The target was a bacterial DUF433 domain-containing protein.

Target sequence: MPTVQKSIRIQEKTLKEIEQIARDTGKEFSVVANELLDEAVRMQRCPGIVFTEGTTGRRARIAGTGIEVWEVIATYKGVDENLNRLQKAYHWLTEQQLRSAIGYYRTYPEGIDLLIKQNAGLTEEQVHKKYPFLIREDR

Starting minibinder: SDDAPFTEAELKEMLGNEKIFKRFLRRLKDFVDSSDLDAKKFGLDNLEVETFTPDQFINVLKKAFASKDDSTLVKQLKQRLIRFFRFLLANR

Predicted complex (target, then binder):
């Protein structure tokens, strides 16, 4: 995606905190700054959603939980976009939490669709083939 | 090749990247703590990120993939574990 240059003044404390994040994640300052700005805009538009550093990049999730939006949306599609069936699958979450994830997806579908596609087709057969020591028996 | 099965020894070696392993464990703990998952069933009831060992993690893997529980939670646990291994393989 193309970037443009815009100069801003940043409070010294905030700058130091962004620099610490860059060191902790091994990312360039500009990458971290752009992620944080983009996520702040998304959080303003999508109440109930926060972001965290996942294993393979930034992940949108339901605030207060470790449940990622793409996981909820994958389940939602699997139940024919039926909210009552989604609620049964996530019986410990509130309807508002589930609606927050759906609202995020409606506003920002592309990244979620990509994550769903990248994780499609994961089966136990594939696990058993790639990790045979896991199926060797227990005693 | 890319399709070769992992050995347990290879997995333990890749889990030696403590920064990557702890990051995953923190996300796994977030998932466990915010759900109704029966953590004891999977060896996740004593997940202390700073001290959780590769051997303890392998036990979690064995229990998760031996489980016949088809609930959404157990499926998501399995998917998170598989995603992590895909990441490790891609960065080996």
């Amino acid at each position: 995606m193309p970037t443009v240059q815009k100069s801003i003044r940043i409070q010294e404390k905030t700058l130091k905190e962004i620099e610490q994040i860059a060191r902790d994640t091994g990312k360039e300052f500009s990458v971290v700054a752009n992620e944080l700005l983009d996520e702040a805009v998304r959080m303003q538009r999508c109440p109930g959603i926060v972001f965290t550093e996942g294993t393979t990049g930034r992940r949108a999730r339901i605030a207060g939980t470790g449940i990622e939006v793409w996981e909820v949306i994958a389940t939602y599609k699997g139940v024919d976009e039926n909210l009552n069936r989604l609620q049964k699958a996530y019986h410990w979450l509130t309807e508002q939490q589930l609606r927050s994830a759906i609202g995020y997806y409606r506003t920002y579908p592309e990244g979620i669709d990509l994550l769903i596609k990248q994780n499609a087709g994961l089966t136990e057969e594939q696990v058993h083939k790639k990790y045979p020591f896991l199926i060797r028996e227990d005693r | 090749s890319d399709d070769a099965p992992f050995t347990e020894a290879e997995l333990k070696e890749m889990l030696g990247n403590e920064k990557i392993f702890k990051r995953f464990l923190r996300r796994l703990k977030d998932f466990v703590d915010s759900s109704d998952l029966d953590a004891k069933k999977f060896g996740l009831d004593n997940l202390e990120v700073e001290t959780f060992t590769p051997d303890q993690f392998i036990n979690v893997l064995k229990k998760a993939f031996a489980s016949k529980d088809d609930s959404t939670l157990v499926k998501q646990l399995k998917q998170r574990l598989i995603r992590f291994f895909r990441f490790l393989l891609a960065n080996r």

All structures and binding outcomes here were computed, not measured.

## Step 1: F85L

Phe85, in the binder's fourth helix, rested against target Tyr131. Of the starting design and the F85L variant, the better predicted binder was the variant, which became the incumbent. Leucine kept Tyr131 and also reached target Val127, while binder Leu11 gained contact with Tyr131. The smaller, branched side chain probably fitted this hydrophobic patch better.

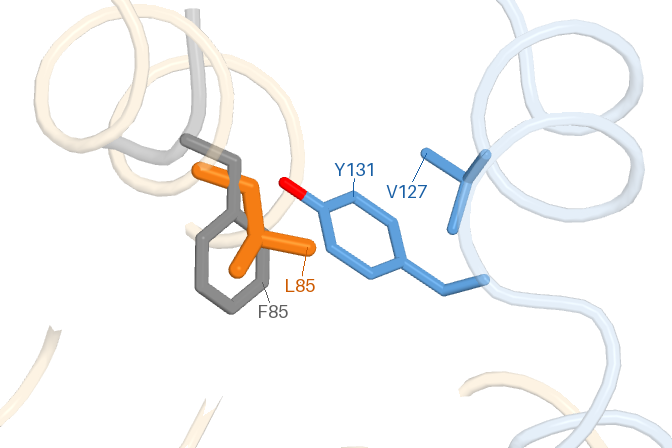
F85L beside target Val127 and Tyr131, with the old side chain gray, the new one orange and target residues blue. In every panel, a dashed line is a polar contact in that particular model; the description keeps to bonds found in a majority of the models.

## Step 2: R80M

Binder Arg80, in helix 4, formed a salt bridge with target Glu71 and a hydrogen bond to the Gly66 backbone. R80M was predicted to be strongly unfavorable for binding and was dropped. Methionine found no stable contact, and its inability to replace either polar interaction likely explained the loss.

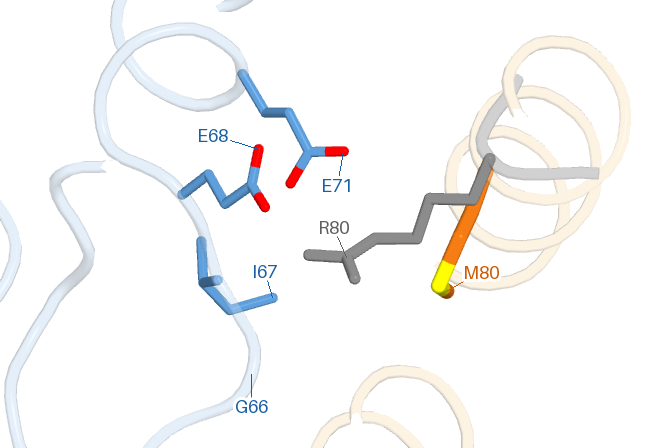
R80M with target Gly66, Ile67, Glu68 and Glu71.

## Step 3: R27K

In helix 2, binder Arg27 hydrogen-bonded to the target's Glu53 backbone, touched Gly54 and lay near the like-charged Arg61. With R27K, predicted affinity worsened, and the incumbent stayed. Lysine kept the hydrogen bond but lost Gly54, apparently giving up packing without relieving the repulsion.

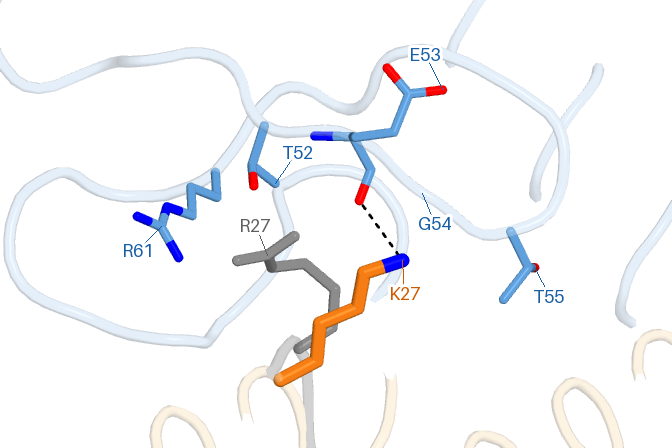
R27K with target Glu53, Gly54 and Arg61.

## Step 4: M14G

Binder Met14, in helix 1, only grazed target Tyr131. M14G left the modelled binder about as potent as the incumbent and was not kept. Glycine made no lasting contact, suggesting that methionine had contributed little to the interface.

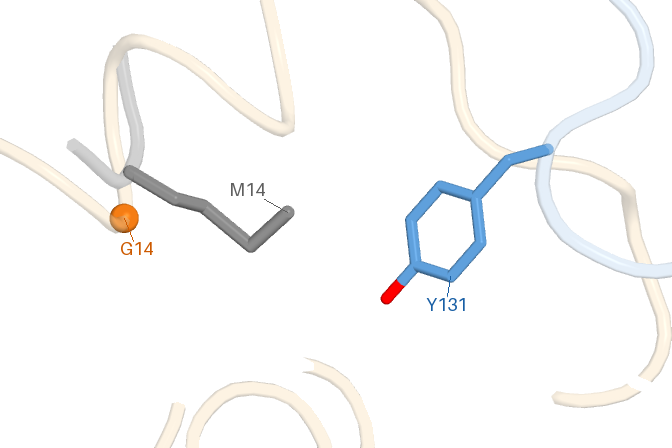
M14G near target Tyr131.

## Step 5: P5Y+I58H+I82Y

Pro5, in the binder's N-terminal loop, lay against target Pro132, and Ile58 in helix 3 brushed target Phe133 and Leu134. Ile82 in helix 4 sat among target Leu122, Thr123, Glu124 and Val127. Between incumbent and variant, the better predicted binder was the incumbent.

Tyr5 added target Phe133, which His58 also contacted, and Tyr82 traded Thr123 and Glu124 for Tyr131. Binder Asp2 and Phe6 lost their backbone hydrogen bonds to target Lys130. The bulky rings may have displaced the loop, though no single change could be blamed.

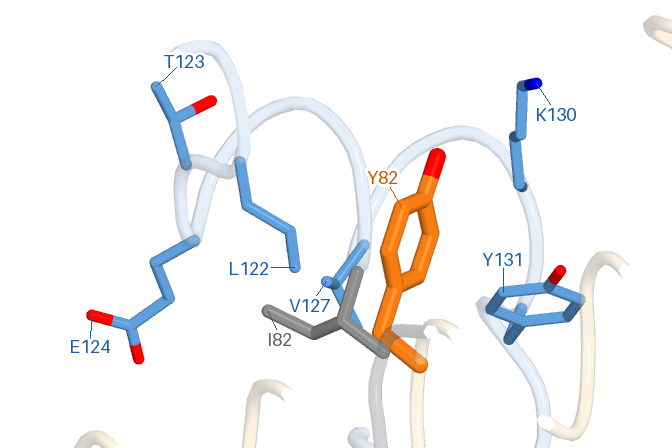
I82Y with target Leu122, Thr123, Glu124, Val127 and Tyr131.

## Step 6: S35A

Binder Ser35, in the loop after helix 2, leaned on target Trp92. S35A was computed to be neutral for binding and was set aside. Alanine made the same contact, so the hydroxyl seemed dispensable.

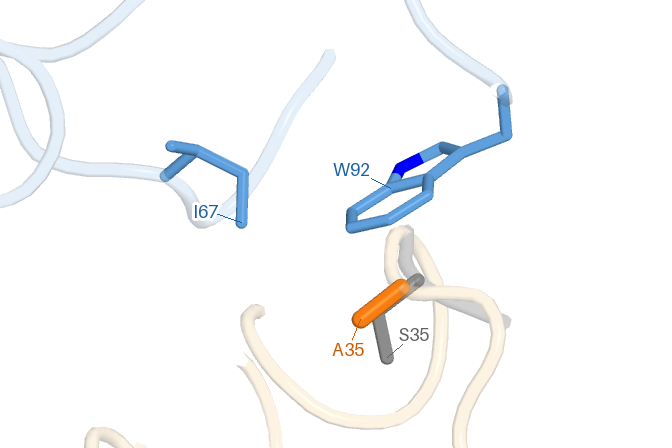
S35A with target Ile67 and Trp92.

## Step 7: F6V

Binder Phe6, in the N-terminal loop, paired backbone to backbone with target Lys130 and lay against both Lys130 and Tyr131. Predicted affinity improved with F6V, which was carried forward. Valine preserved these contacts, and the backbone of binder Leu85 gained a hydrogen bond to Tyr131. A compact, β-branched residue may have suited the backbone pairing, although the local contacts revealed no clear cause.

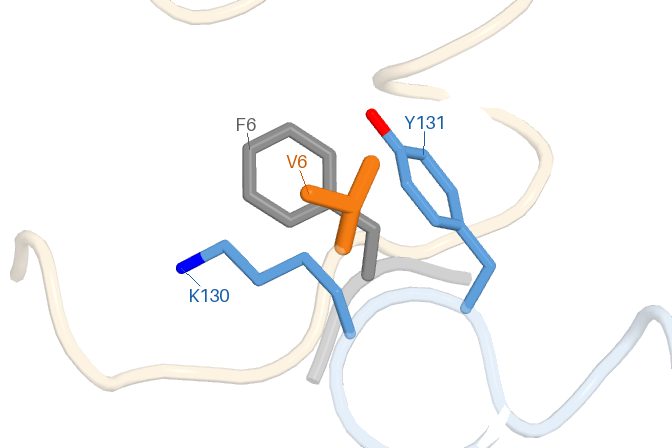
F6V with target Lys130 and Tyr131.

## Step 8: F87L

Binder Phe87, late in helix 4, covered target Thr55 and Thr56. F87L was expected to leave potency about the same, and the incumbent stood. Leucine touched both threonines, so an aromatic ring appeared unnecessary. The hydrogen bond from binder Leu85 to target Tyr131 disappeared at no evident cost.

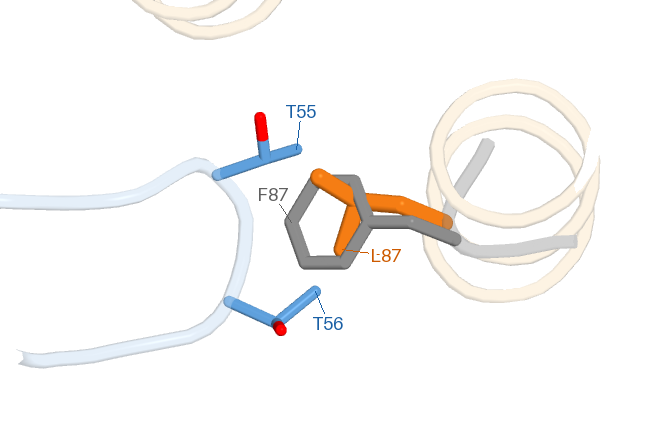
F87L with target Thr55 and Thr56.

## Step 9: V6I

Val6 held the binder's loop against target Lys130 and Tyr131. Neither the incumbent nor the V6I variant was clearly the better predicted binder, so valine stayed. Isoleucine reproduced the packing and backbone hydrogen bond, consistent with either β-branched residue fitting here.

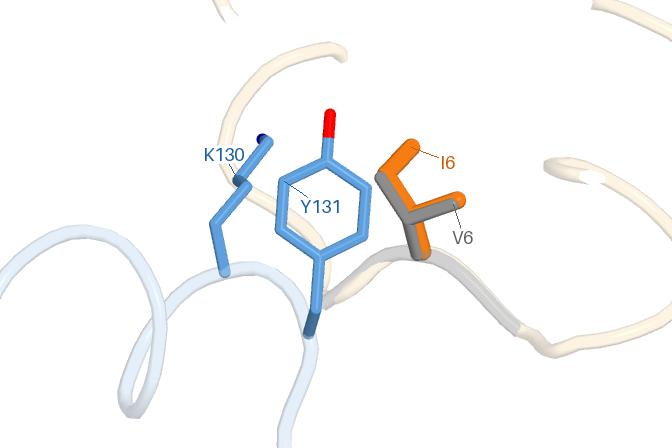
V6I with target Lys130 and Tyr131.

## Step 10: K62I

Binder Lys62, in helix 3, lay alongside target Leu134. K62I was neutral for predicted binding and was not adopted. Isoleucine retained Leu134 and added target Arg136, suggesting that neither the lysine's charge nor the extra contact mattered much.

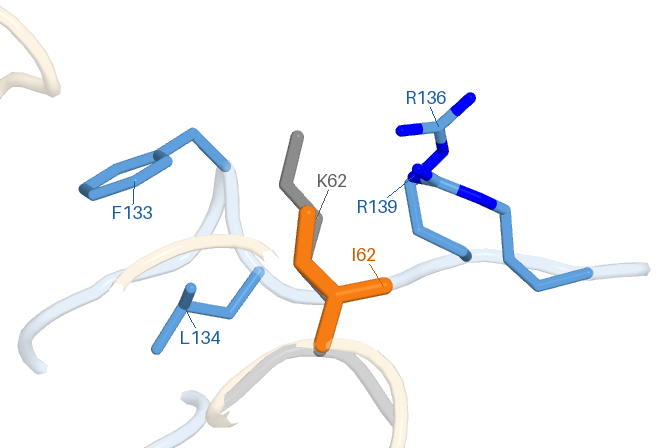
K62I with target Phe133, Leu134 and Arg136.

## Step 11: L11R+L85A+F87L

Binder Leu11, in helix 1, contacted target Tyr131 and Phe133. In helix 4, Leu85 met target Val127 and Tyr131, and Phe87 met target Thr55 and Thr56. Computed affinity fell sharply, and the set was discarded.

Arg11 had no persistent contact, Ala85 scarcely reached Tyr131, and Leu87 kept only Thr56. The binder's N-terminal loop also lost contacts with target Lys130 and Pro132. Since F87L alone had been neutral, the likelier cause was removing one or both leucines around Tyr131.

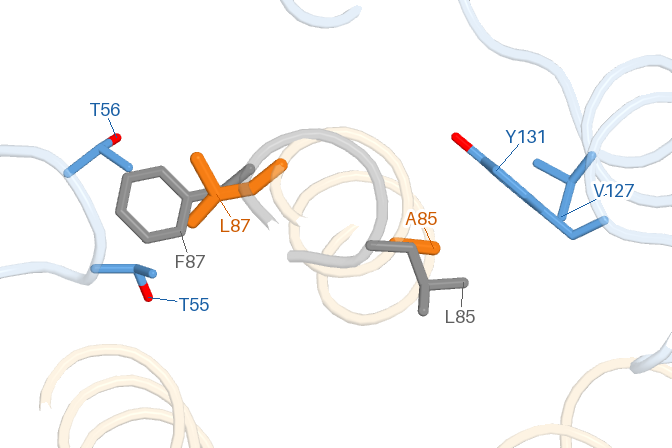
L85A+F87L with target Thr55, Thr56, Val127 and Tyr131.

## Step 12: F24L+K62N+F65V

Binder Phe24, in helix 2, skimmed target Thr55. In helix 3, Lys62 touched target Leu134, and Phe65 rested on target Glu124 and Val127. Together the changes made the modelled binder far less potent, and none was kept.

Leu24 remained marginal, Asn62 shifted to a hydrogen bond with the target's Ile135 backbone, and Val65 lost both of the ring's partners. Binder Leu85 also left Val127. Thinner packing around Val127 was a plausible cause, though the changes were not separated.

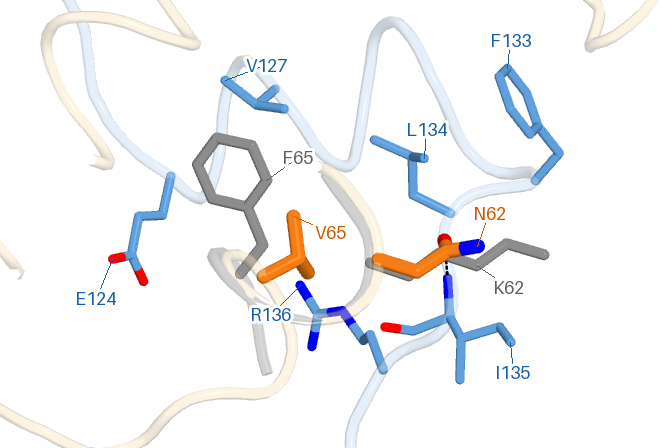
K62N+F65V with target Glu124, Val127, Leu134 and Ile135.

## Step 13: D3N

Asp3, near the binder's N terminus, made only glancing contact with target Lys130. The predictions favored neither the incumbent nor D3N, so aspartate remained. Asparagine was equally peripheral, implying little role for the negative charge.

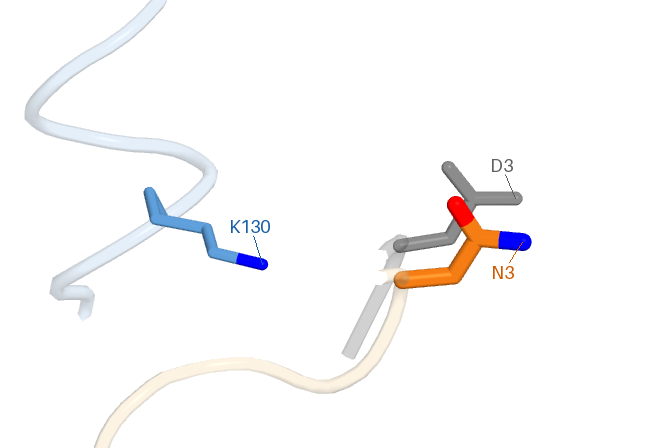
D3N near target Lys130.

## Step 14: R27N+L73A+R83E

Binder Arg27 contacted target Glu53 and Gly54, close to Arg61. In helix 4, Leu73 touched target Trp92, while Arg83 lay on target Trp70 and Leu122, close to Arg59. The combination was predicted to be favorable for binding and became the incumbent.

Asn27 kept the Glu53 backbone hydrogen bond and added one to Arg61. Glu83 formed a salt bridge with Arg59 and retained Leu122, whereas Ala73 hardly reached Trp92. Replacing two like-charge pairings with attractive ones probably outweighed the lost packing, but no change was tested alone.

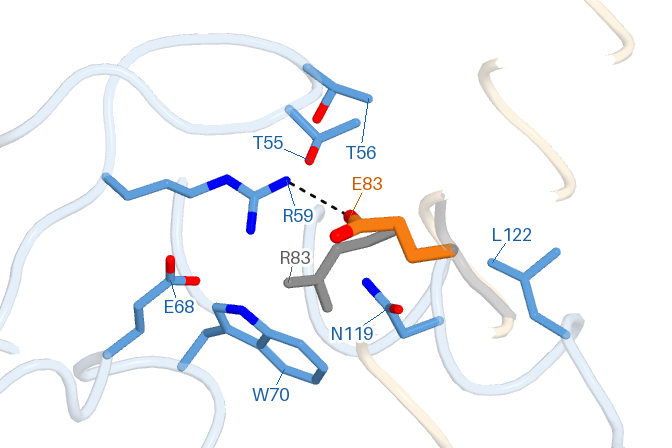
R83E with target Arg59, Glu68, Trp70 and Leu122.

## Step 15: F84R

Binder Phe84, in helix 4, had only faint contact with target Thr55. Predicted affinity worsened with F84R, so phenylalanine stayed. Arginine was similarly remote, but binder Phe31 lost target Ile67 and binder Lys62 lost target Leu134. These indirect effects suggested that Phe84 helped position the binder's helices.

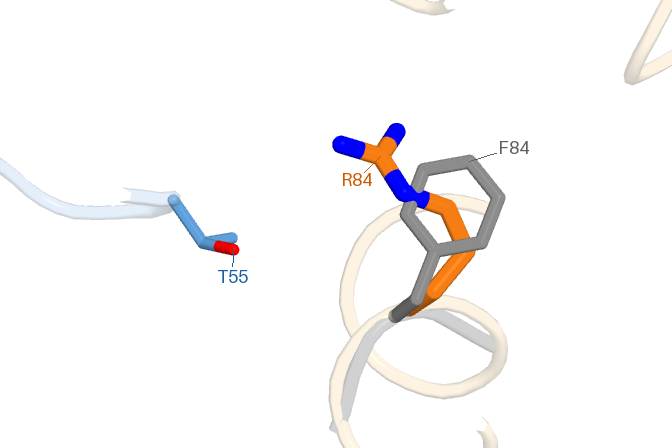
F84R near target Thr55.

## Step 16: T7L+S34L+I82G

Binder Thr7, in the N-terminal loop, grazed target Phe133. Ser34 in helix 2 touched target Thr65 and hydrogen-bonded to the Gly66 backbone and, through its own backbone, to Trp92. Binder Ile82 sat in the target patch from Leu122 to Val127. The variant was predicted to be much less potent than the incumbent and was rejected.

Leu7 stayed peripheral, Leu34 lost the Gly66 bond, and Gly82 gave up nearly all packing. The missing hydroxyl, the vacated patch and glycine's tendency to weaken helices could each have contributed.

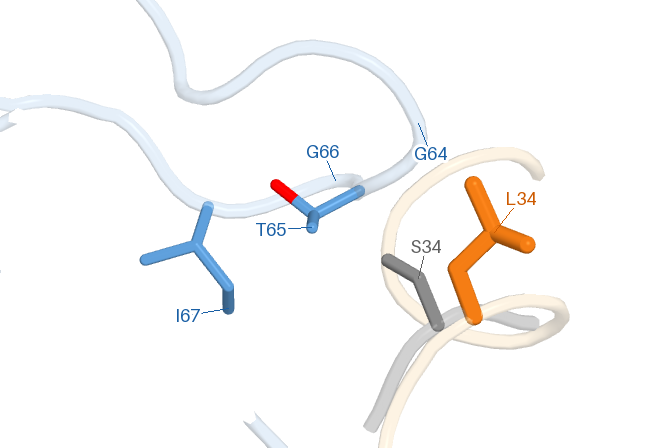
S34L with target Gly64, Thr65, Gly66 and Ile67.

## Step 17: P5I

Pro5, in the binder's N-terminal loop, rested on target Pro132. Neither the incumbent nor P5I emerged as the better predicted binder, and proline was retained. Isoleucine made the same contact, so the proline ring seemed inessential.

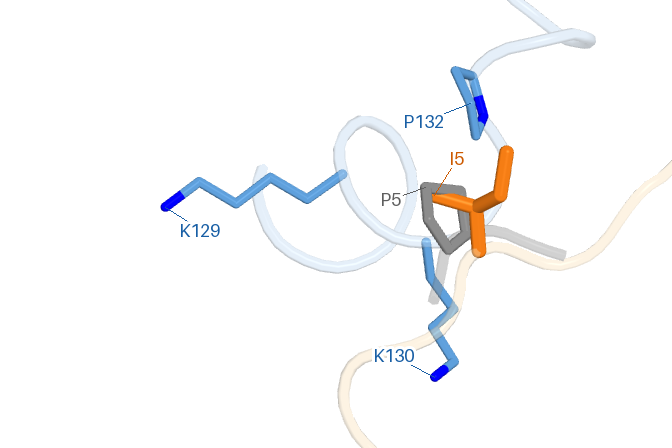
P5I with target Lys129, Lys130 and Pro132.

## The final design and what the predictions favored

The best design carried F6V+R27N+L73A+R83E+F85L. Its predicted binding was far better than that of the start, and its interface was modelled with confidence.

Final sequence: SDDAPVTEAELKEMLGNEKIFKRFLRNLKDFVDSSDLDAKKFGLDNLEVETFTPDQFINVLKKAFASKDDSTAVKQLKQRLIEFLRFLLANR

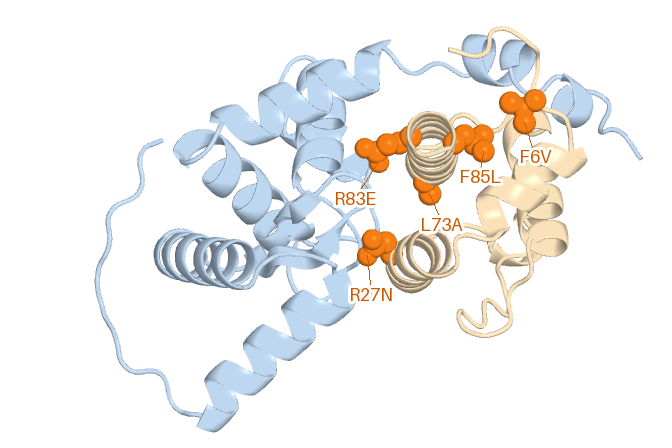
The final complex, with the target pale blue, the binder pale orange and side chains that differ from the start as orange spheres.

Along the target stretch from Leu122 to Leu134, the predictions favored hydrophobic side chains of suitable size. Valine or isoleucine at binder position 6 and leucine at 85 outperformed phenylalanine. Binder Leu11, Phe65 and Ile82, and the backbone pairing with target Lys130, also appeared worth preserving, although that evidence came from combined changes.

On the target's polar surface, the predictions favored local charge matching. Binder position 80 preferred arginine, facing target Glu71, while asparagine at 27 and glutamate at 83, tested together with L73A, suited target Arg61 and Arg59. Binder Ser34 supplied a hydrogen bond to the target backbone, and Phe84 probably supported the fold.

Binder positions 3, 5, 14, 35, 62 and 87 tolerated the single changes tried. The predictions argued against removing Arg80, placing lysine at 27 or arginine at 84 and, less certainly, shrinking, charging or overfilling the binder's hydrophobic cluster around target Val127 and Tyr131.